The target is an EfeO-type cupredoxin-like domain-containing protein from Euzebya.

Target sequence: MWVLLAVTVSACAPTGDPAAPSTVAADGPPADTLAVGLTDFAIATSADRVVDGTVTLEVTNAGATAHDLRIAGDRADLRTDVLPPGGTTTITVTTAGEDALTLRCTLPGHRRQGMETSLSVTTEPPP

Starting minibinder sequence: QETYKGKYKDYDPANPMYAIFNIPKDGKEVKAFAPADMVAKAAEGSDDDDDVYEVTVTLNKDGTAKAEALRFIPN

The two are predicted to dock like this:
Amino acid sequence: MWVLLAVTVSACAPTGDPAAPSTVAADGPPADTLAVGLTDFAIATSADRVVDGTVTLEVTNAGATAHDLRIAGDRADLRTDVLPPGGTTTITVTTAGEDALTLRCTLPGHRRQGMETSLSVTTEPPP
Amino acid sequence: QETYKGKYKDYDPANPMYAIFNIPKDGKEVKAFAPADMVAKAAEGSDDDDDVYEVTVTLNKDGTAKAEALRFIPN
Repeated sequence: MWVLLAVTVSACAPTGDPAAPSTVAADGPPADTLAVGLTDFAIATSADRVVDGTVTLEVTNAGATAHDLRIAGDRADLRTDVLPPGGTTTITVTTAGEDALTLRCTLPGHRRQGMETSLSVTTEPPP
Repeated sequence: QETYKGKYKDYDPANPMYAIFNIPKDGKEVKAFAPADMVAKAAEGSDDDDDVYEVTVTLNKDGTAKAEALRFIPN
């Protein structure tokens, strides 16, 4: 009797299709692993919020030119090797005590062409 | 080898791990090709808005140049 009620609820419904959903799509839990895509000329990230602690960045150069990634905050200042087109690297960033991180490409002119973005650092309450 | 003040121009679309610098040589503008990792190291600590470097080169047979060293010149 009680099991049937739970199954019915889980089988149904996209009952959560909101009409004004901007906060739900953007407000997932802060990431502890972040995908970073480098293009000509932009930086895309899989989230805009990361955990306060340690975050792993998985960086891919999806552009046709060489790019690198510099990650900077009040304390953090890290830089990947220069990646060829299709190149990947993984870098671990200590975010403890940071409010935000700036991500940019350091190759001349690339920041101005669009290769700069930021991440916020936040603590999510435990579930 | 000779050293010039050169400006970053662009990456090389045919060789994407190389950047192109324009250097003034003998009244001409000559392309100097630099590995992207050399550029990144030379640009360490610079403002991204700056594009002038000392470029130490050797000449290629085709009249272009190979960068052997770069040094960022602060404004």

All structures and binding effects here are model predictions, so experiments might show something different.

The first step is p.Tyr8Met, in the binder's first strand, where the tyrosine rests against target Pro108. Given this substitution, the binder is predicted to bind the target worse. The variant has no reliable placement on the target, so its contacts cannot be read. A flexible methionine may be a poor stand-in for a flat aromatic ring lying against proline. The starting sequence remains the working design.

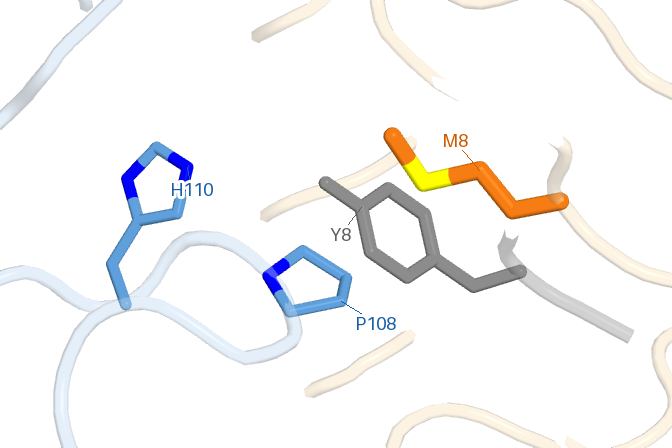
Binder p.Tyr8Met with target Pro108 and His110, showing the old side chain in gray, the new one in orange and target residues in blue. These views use one predicted model apiece and draw its polar contacts as dashes; the text follows the consensus of the predictions, so the two can differ.

The substitution p.Met17Ile changes a binder loop residue that lies against target Ala66, Val82 and Pro84. Compared with the working design, the variant shows a predicted loss of affinity. Its bound position is uncertain. Isoleucine is also hydrophobic, but it is shorter and branches close to the backbone, so it may not spread over this patch as methionine does.

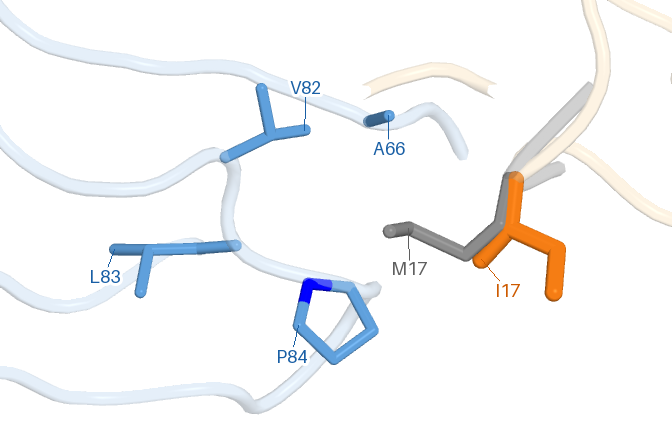
Binder p.Met17Ile, overlaid on the earlier design's pose, with target Ala66, Val82, Leu83 and Pro84.

Next, p.Tyr8Val + p.Met17Tyr alters both the binder's contact with target Pro108 and its contact with the target's Ala66, Val82 and Pro84 patch. Following these substitutions, the complex is predicted to be less stable. No dependable arrangement emerges. Valine may be too short at one site and tyrosine too bulky at the other, but their effects cannot be separated.

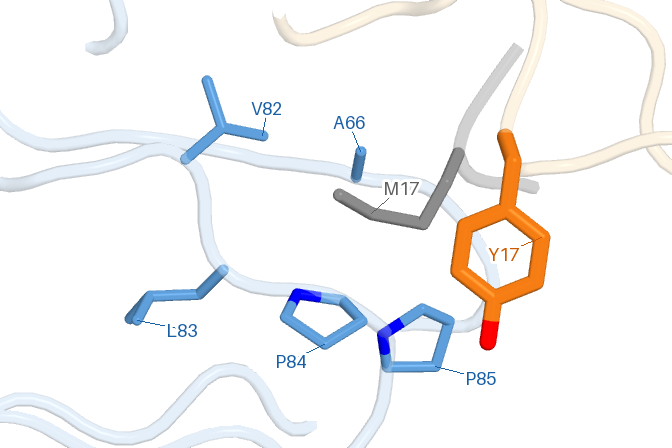
Binder p.Met17Tyr with target Ala66, Val82, Leu83, Pro84 and Pro85.

In the binder's first strand, p.Lys7Asn replaces a lysine that has no lasting contact with the target. It is expected to weaken binding. The variant cannot be placed with confidence, and the contacts do not explain the result. Asparagine is generally less suited to strands, so an indirect effect on neighbouring binder Tyr8 is possible.

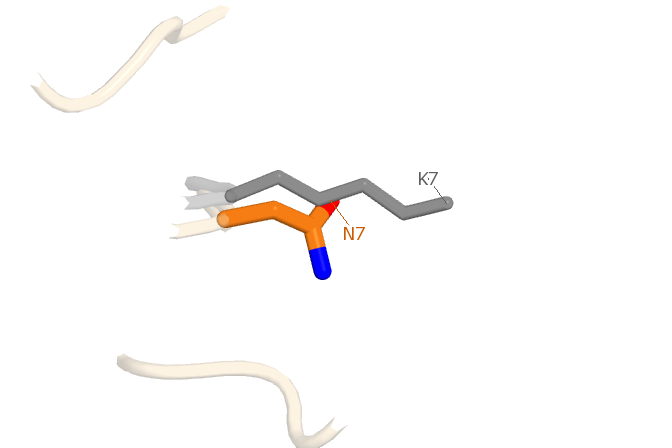
Binder p.Lys7Asn, overlaid on the earlier design's pose, with no target residue near enough to be drawn.

The step p.Asp37Pro falls in the binder's first helix, where the aspartate only grazes target Val82. The predicted result: a binder on par with the working design. Proline grazes Val82 too, while binder Pro16 loses its contact with target Thr65 and binder Asp47 its salt bridge to target Arg111. The position seems tolerant, perhaps because it sits at the edge of the interface. The working design keeps Asp37.

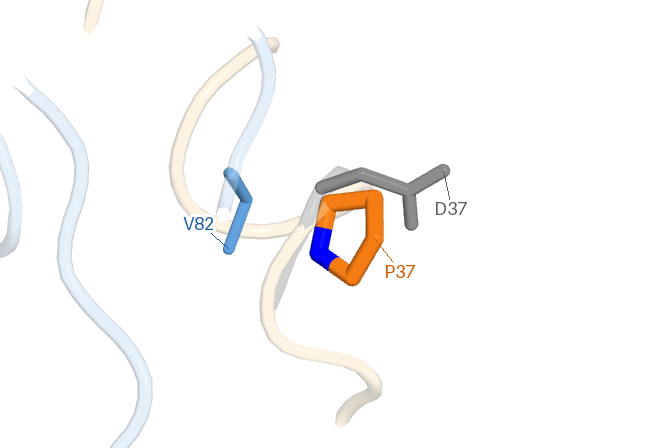
Binder p.Asp37Pro with target Val82.

In the same helix, p.Val39Phe enlarges a binder side chain that sits against target Pro108. If the binder is given this substitution, it is predicted to bind worse. There is no trustworthy bound structure to inspect. Binder Tyr8 leans on the same proline, and there may be too little room for another ring.

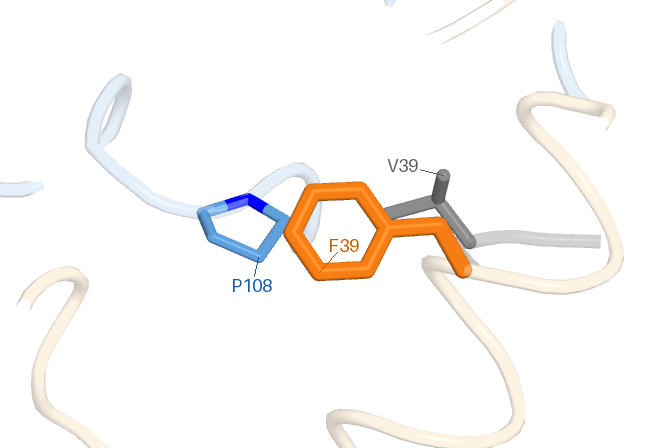
Binder p.Val39Phe with target Pro108.

With p.Tyr8Arg, a long, positively charged side chain replaces the binder ring on target Pro108. Relative to the working design, the computed affinity falls. How the variant would sit is unresolved. As with methionine, loss of the ring is a plausible cause, and a positive charge may also be unwelcome near target Arg111 and Arg112.

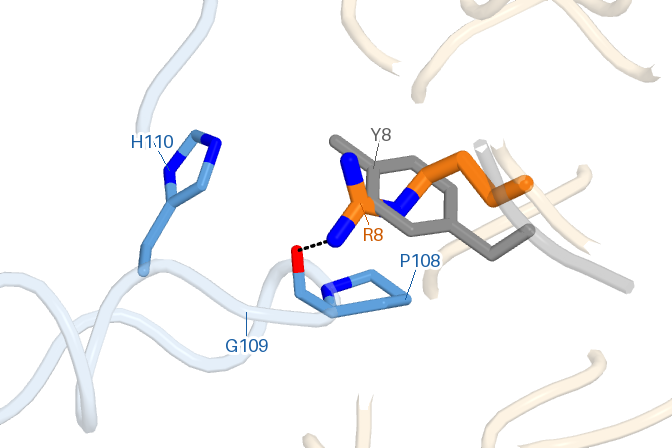
Binder p.Tyr8Arg with target Pro108, Gly109 and His110.

The substitution p.Ala40Asp affects a binder helix residue whose backbone forms a hydrogen bond with target Arg79. After this change, the modelled complex is less stable, and its geometry is uncertain. An acid near an arginine might seem attractive, but the original bond needs no side chain. Aspartate may crowd a spot suited to alanine, or be repelled by nearby target Asp68.

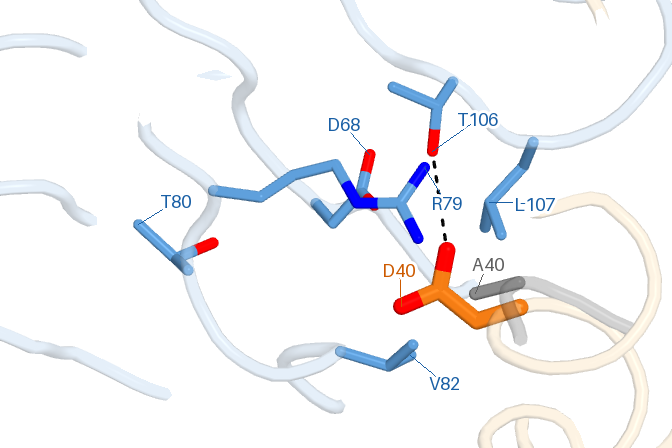
Binder p.Ala40Asp with target Asp68, Arg79, Thr80, Val82, Thr106 and Leu107.

The step p.Asp48Leu + p.Tyr53Ile replaces a binder loop aspartate that forms a salt bridge with target Arg111 and a strand tyrosine that brushes target Pro108. The pair is expected to weaken binding. The variant settles into no convincing position. Losing the charge pair, the aromatic ring or both could be responsible.

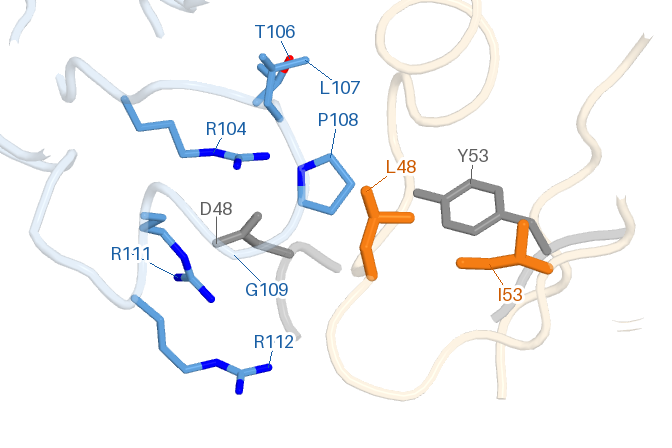
Binder p.Asp48Leu + p.Tyr53Ile, overlaid on the earlier design's pose, with target residues including Pro108, Arg111 and Arg112.

On its own, p.Tyr53Leu changes that same binder tyrosine at the fringe of target Pro108. The prediction: a poorer binder than the working design. The new contacts cannot be assigned, and so light an original contact hardly explains the loss. The ring may help support the binder's own structure beside the interface.

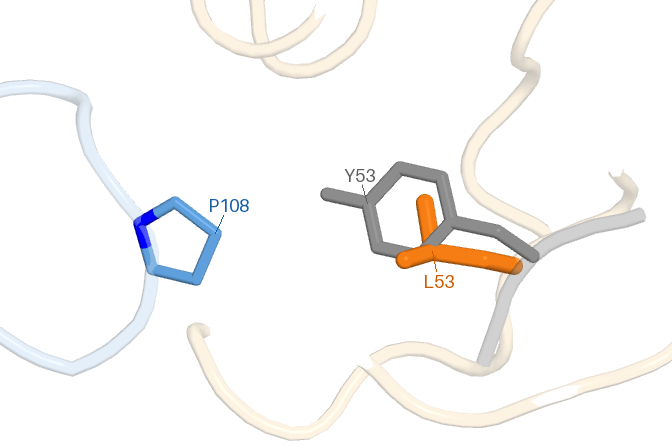
Binder p.Tyr53Leu with target Pro108.

In p.Tyr11Glu + p.Glu44Ala, the binder gives up a loop tyrosine lying against target Phe41 and Thr65 and a helix glutamate that just reaches target Arg79. With these substitutions, it is predicted to bind the target better. Glu11 keeps the Thr65 contact and adds a hydrogen bond to target His110, while Ala44 stays marginal to Arg79 and binder Pro16 comes off Thr65. The histidine bond is a plausible source of the gain, although this step does not isolate it. Both substitutions enter the working design.

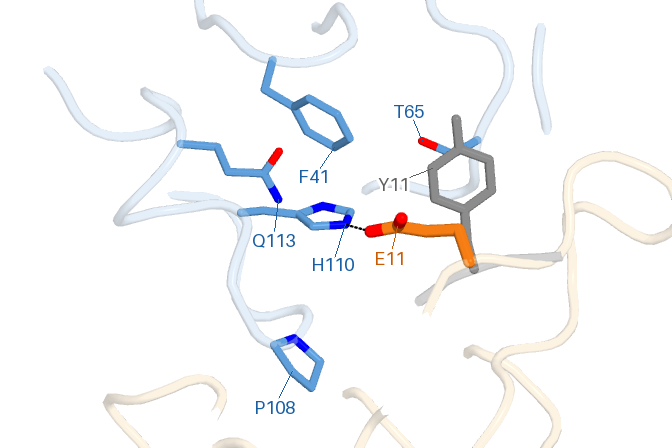
Binder p.Tyr11Glu with target Phe41, Thr65, Pro108, His110 and Gln113.

The step p.Asp47Tyr + p.Asp49Leu lies in the binder's acidic loop. In the working design, Asp47 now forms a salt bridge with target Arg104 and bonds through its backbone to target Arg111, while Asp49 hydrogen-bonds to the backbone of target Gly109. In comparison, the variant shows a large predicted loss of affinity. It has no reliable bound orientation. Bulky, uncharged residues probably suit this arginine-rich surface poorly, though the share of each is unknown.

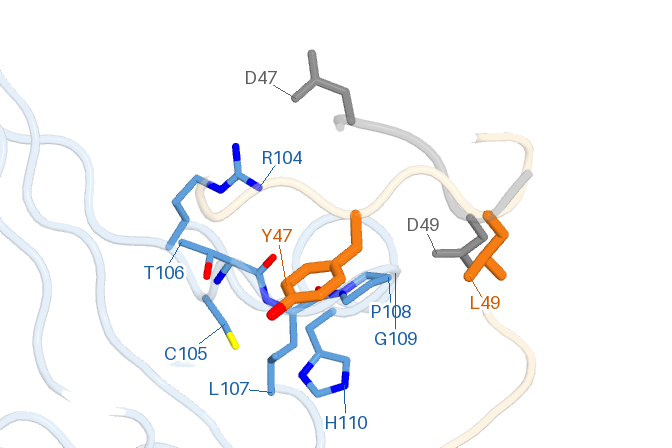
Binder p.Asp47Tyr + p.Asp49Leu, overlaid on the earlier design's pose, with the target stretch from Arg104 to His110.

The pair p.Asp48Asn + p.Leu70Met changes a binder residue in the acidic loop and another in the fifth strand, neither now in steady contact with the target. Following these substitutions, the complex is predicted to be more stable. Asn48 skims target Arg111, and Met70 makes no lasting contact. Binder Asp49 and Asp51 gain salt bridges to target Arg112, and Asp49 also bonds to its backbone. Meanwhile, binder Ala40 loses its bond to target Arg79, and binder Ala43 leaves target Pro108. Removing a charge may let the loop settle around Arg112, but neither substitution can be credited alone. Both are carried forward.

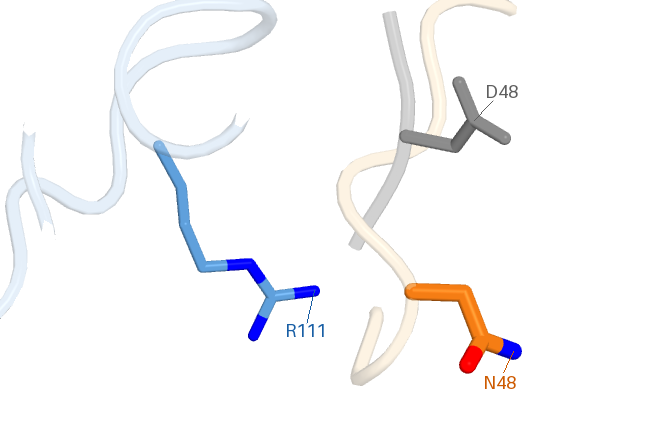
Binder p.Asp48Asn with target Arg111, the previous binder overlaid on the new pose.

In the binder's second strand, p.Ala19Ile replaces an alanine that makes no consistent target contact. It is expected to improve binding. Ile19 reaches target Leu107, and elsewhere binder Asp47 picks up its salt bridge with target Arg104 while binder Asp51 loses its bridge to target Arg112. Isoleucine suits strands and probably fills a hydrophobic gap that alanine leaves open. It joins the working design.

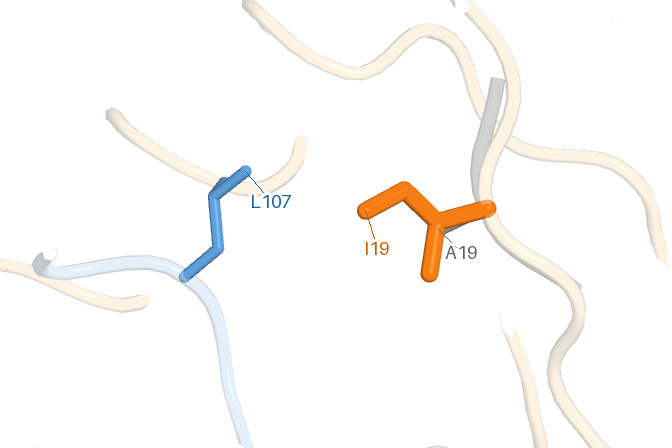
Binder p.Ala19Ile with target Leu107.

The substitution p.Tyr8Leu replaces the binder tyrosine that now covers target Pro108 and Gly109. The computed outcome: a far poorer binder than the working design. Leu8 holds only Pro108, and binder Ile19 comes away from target Leu107. New contacts from binder Asp37 to target Val82 and binder Asp49 to target Arg111 do not compensate. Hydrophobicity alone seems insufficient here, and the long, flat tyrosine may also help seat neighbouring contacts.

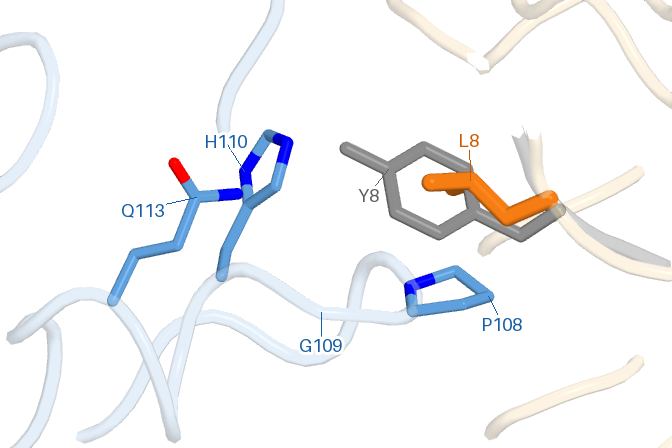
Binder p.Tyr8Leu with target Pro108, Gly109, His110 and Gln113.

With p.Ala44Glu, the binder regains its original helix glutamate in place of an alanine that scarcely meets target Arg79. Given this substitution, it is predicted to bind better. Glu44 lies against Arg79, with no salt bridge assigned, while binder Asp49 adds a hydrogen bond from its backbone to target Arg112 and binder Asp51 recovers its bridge to that residue. Greater reach and a complementary charge may both help. This also suggests that p.Tyr11Glu drove the earlier paired gain, although the surrounding sequence has since changed. The working design takes Glu44.

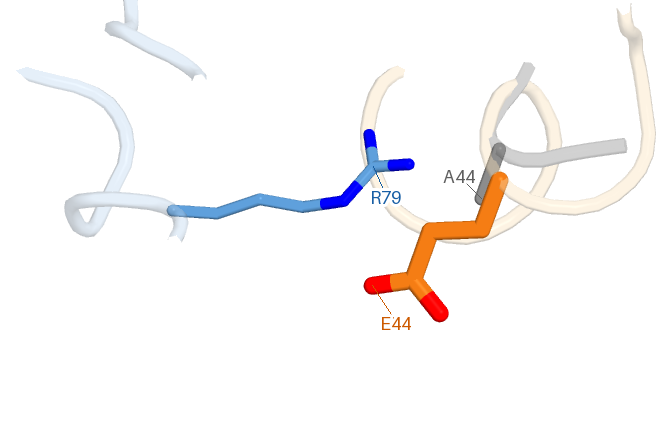
Binder p.Ala44Glu with target Arg79.

Next door, p.Ala43Gly removes the methyl group of a binder helix residue in slight contact with target Thr106. Against the working design, the variant shows lower predicted affinity. Gly43 just reaches target Arg79, binder Val39 loses target Leu107, and binder Asp49 loses both its packing and its hydrogen bond at target Gly109. Glycine may loosen the helix and the loop that follows it.

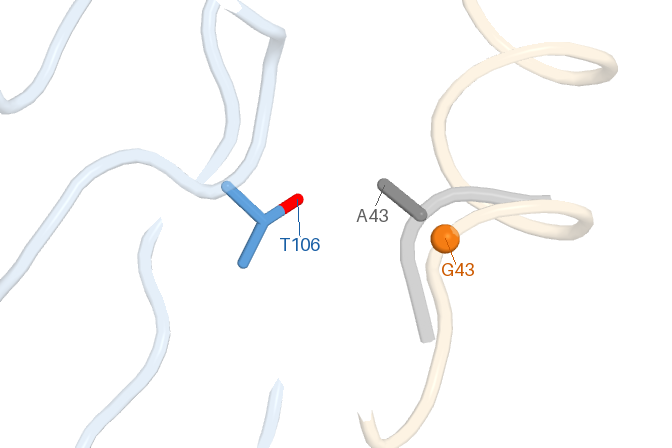
Binder p.Ala43Gly with target Thr106.

The step p.Tyr8Phe removes only the hydroxyl of binder Tyr8, which at this point lies over target Pro108 and Gly109 and hydrogen-bonds to target Gln113. Following the substitution, the modelled complex is less stable. Phe8 retains only Pro108, and packing is also lost between binder Glu11 and target His110 and between binder Tyr53 and Pro108. The ring alone appears insufficient, probably because the hydroxyl supplies a polar anchor.

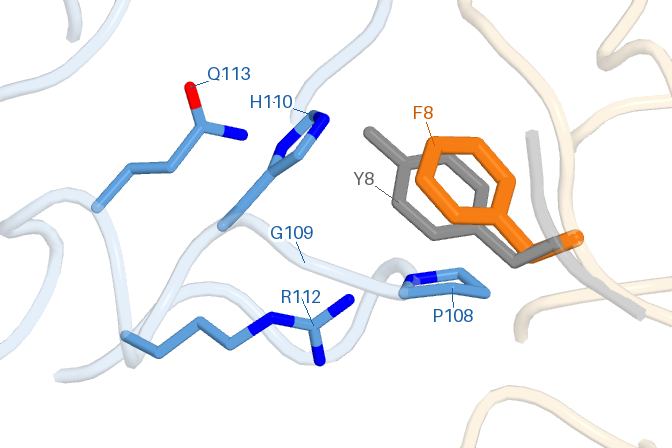
Binder p.Tyr8Phe with target Pro108, Gly109, His110, Arg112 and Gln113.

The step p.Ala36Phe + p.Asp50Met replaces a binder helix alanine in glancing contact with target Ala66, Val82 and Leu107, and a loop aspartate that skims target Pro108. The pair is expected to weaken binding greatly. No credible bound arrangement is found. Phenylalanine may overfill a tight space, and methionine takes a charge from the acidic loop, but the two effects are not separated.

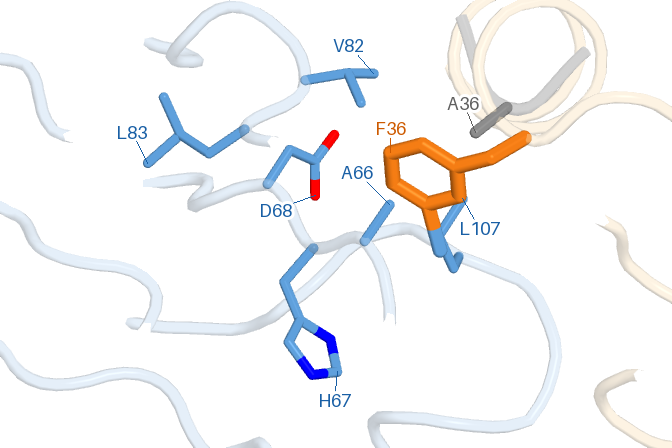
Binder p.Ala36Phe with target Ala66, His67, Asp68, Val82, Leu83 and Leu107.

The best design overall is the working design reached with p.Ala44Glu. It differs from the start by p.Tyr11Glu + p.Ala19Ile + p.Asp48Asn + p.Leu70Met, is predicted to bind far better, and has a confidently modelled interface.

Final sequence: QETYKGKYKDEDPANPMYIIFNIPKDGKEVKAFAPADMVAKAAEGSDNDDDVYEVTVTLNKDGTAKAEAMRFIPN

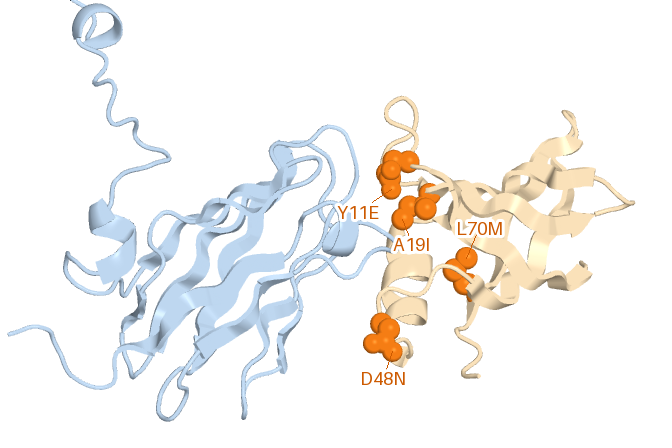
The whole final complex, with the target in pale blue, the binder in pale orange and side chains that differ from the start as orange spheres.

The predictions favor a binder that fits closely around the target loop containing Leu107, Pro108 and Gly109. Binder position 8 does best as tyrosine, which covers Pro108 and Gly109 and hydrogen-bonds to target Gln113. Medium-sized hydrophobic side chains complete this patch, with binder Ile19 on Leu107 and binder Val39 on Leu107 and Pro108, while binder Tyr53 adds another ring against the proline.

Beside this patch, the predictions favor glutamate at binder position 11, where it lies against target Phe41 and Thr65 and hydrogen-bonds to target His110. The backbone of binder Pro16 pairs with that of target Ala66, and the flexible binder Met17 covers target Val82 and Pro84. The target's arginines are best met by well-placed acids: binder Glu44 beside Arg79, and binder Asp49 and Asp51 at Arg112. Not every loop position needs a charge, since the best design has a neutral asparagine at 48.

The predictions disfavor every tested replacement of binder Tyr8, even phenylalanine, along with isoleucine at 17, leucine at 53 and asparagine at 7, although Lys7 has no steady target contact. In the binder helix, they argue against a large ring at 39, an acid at 40 and glycine at 43. On the evidence of paired substitutions only, they also argue against bulk at 36 and against exchanging the loop's aspartates for hydrophobic residues.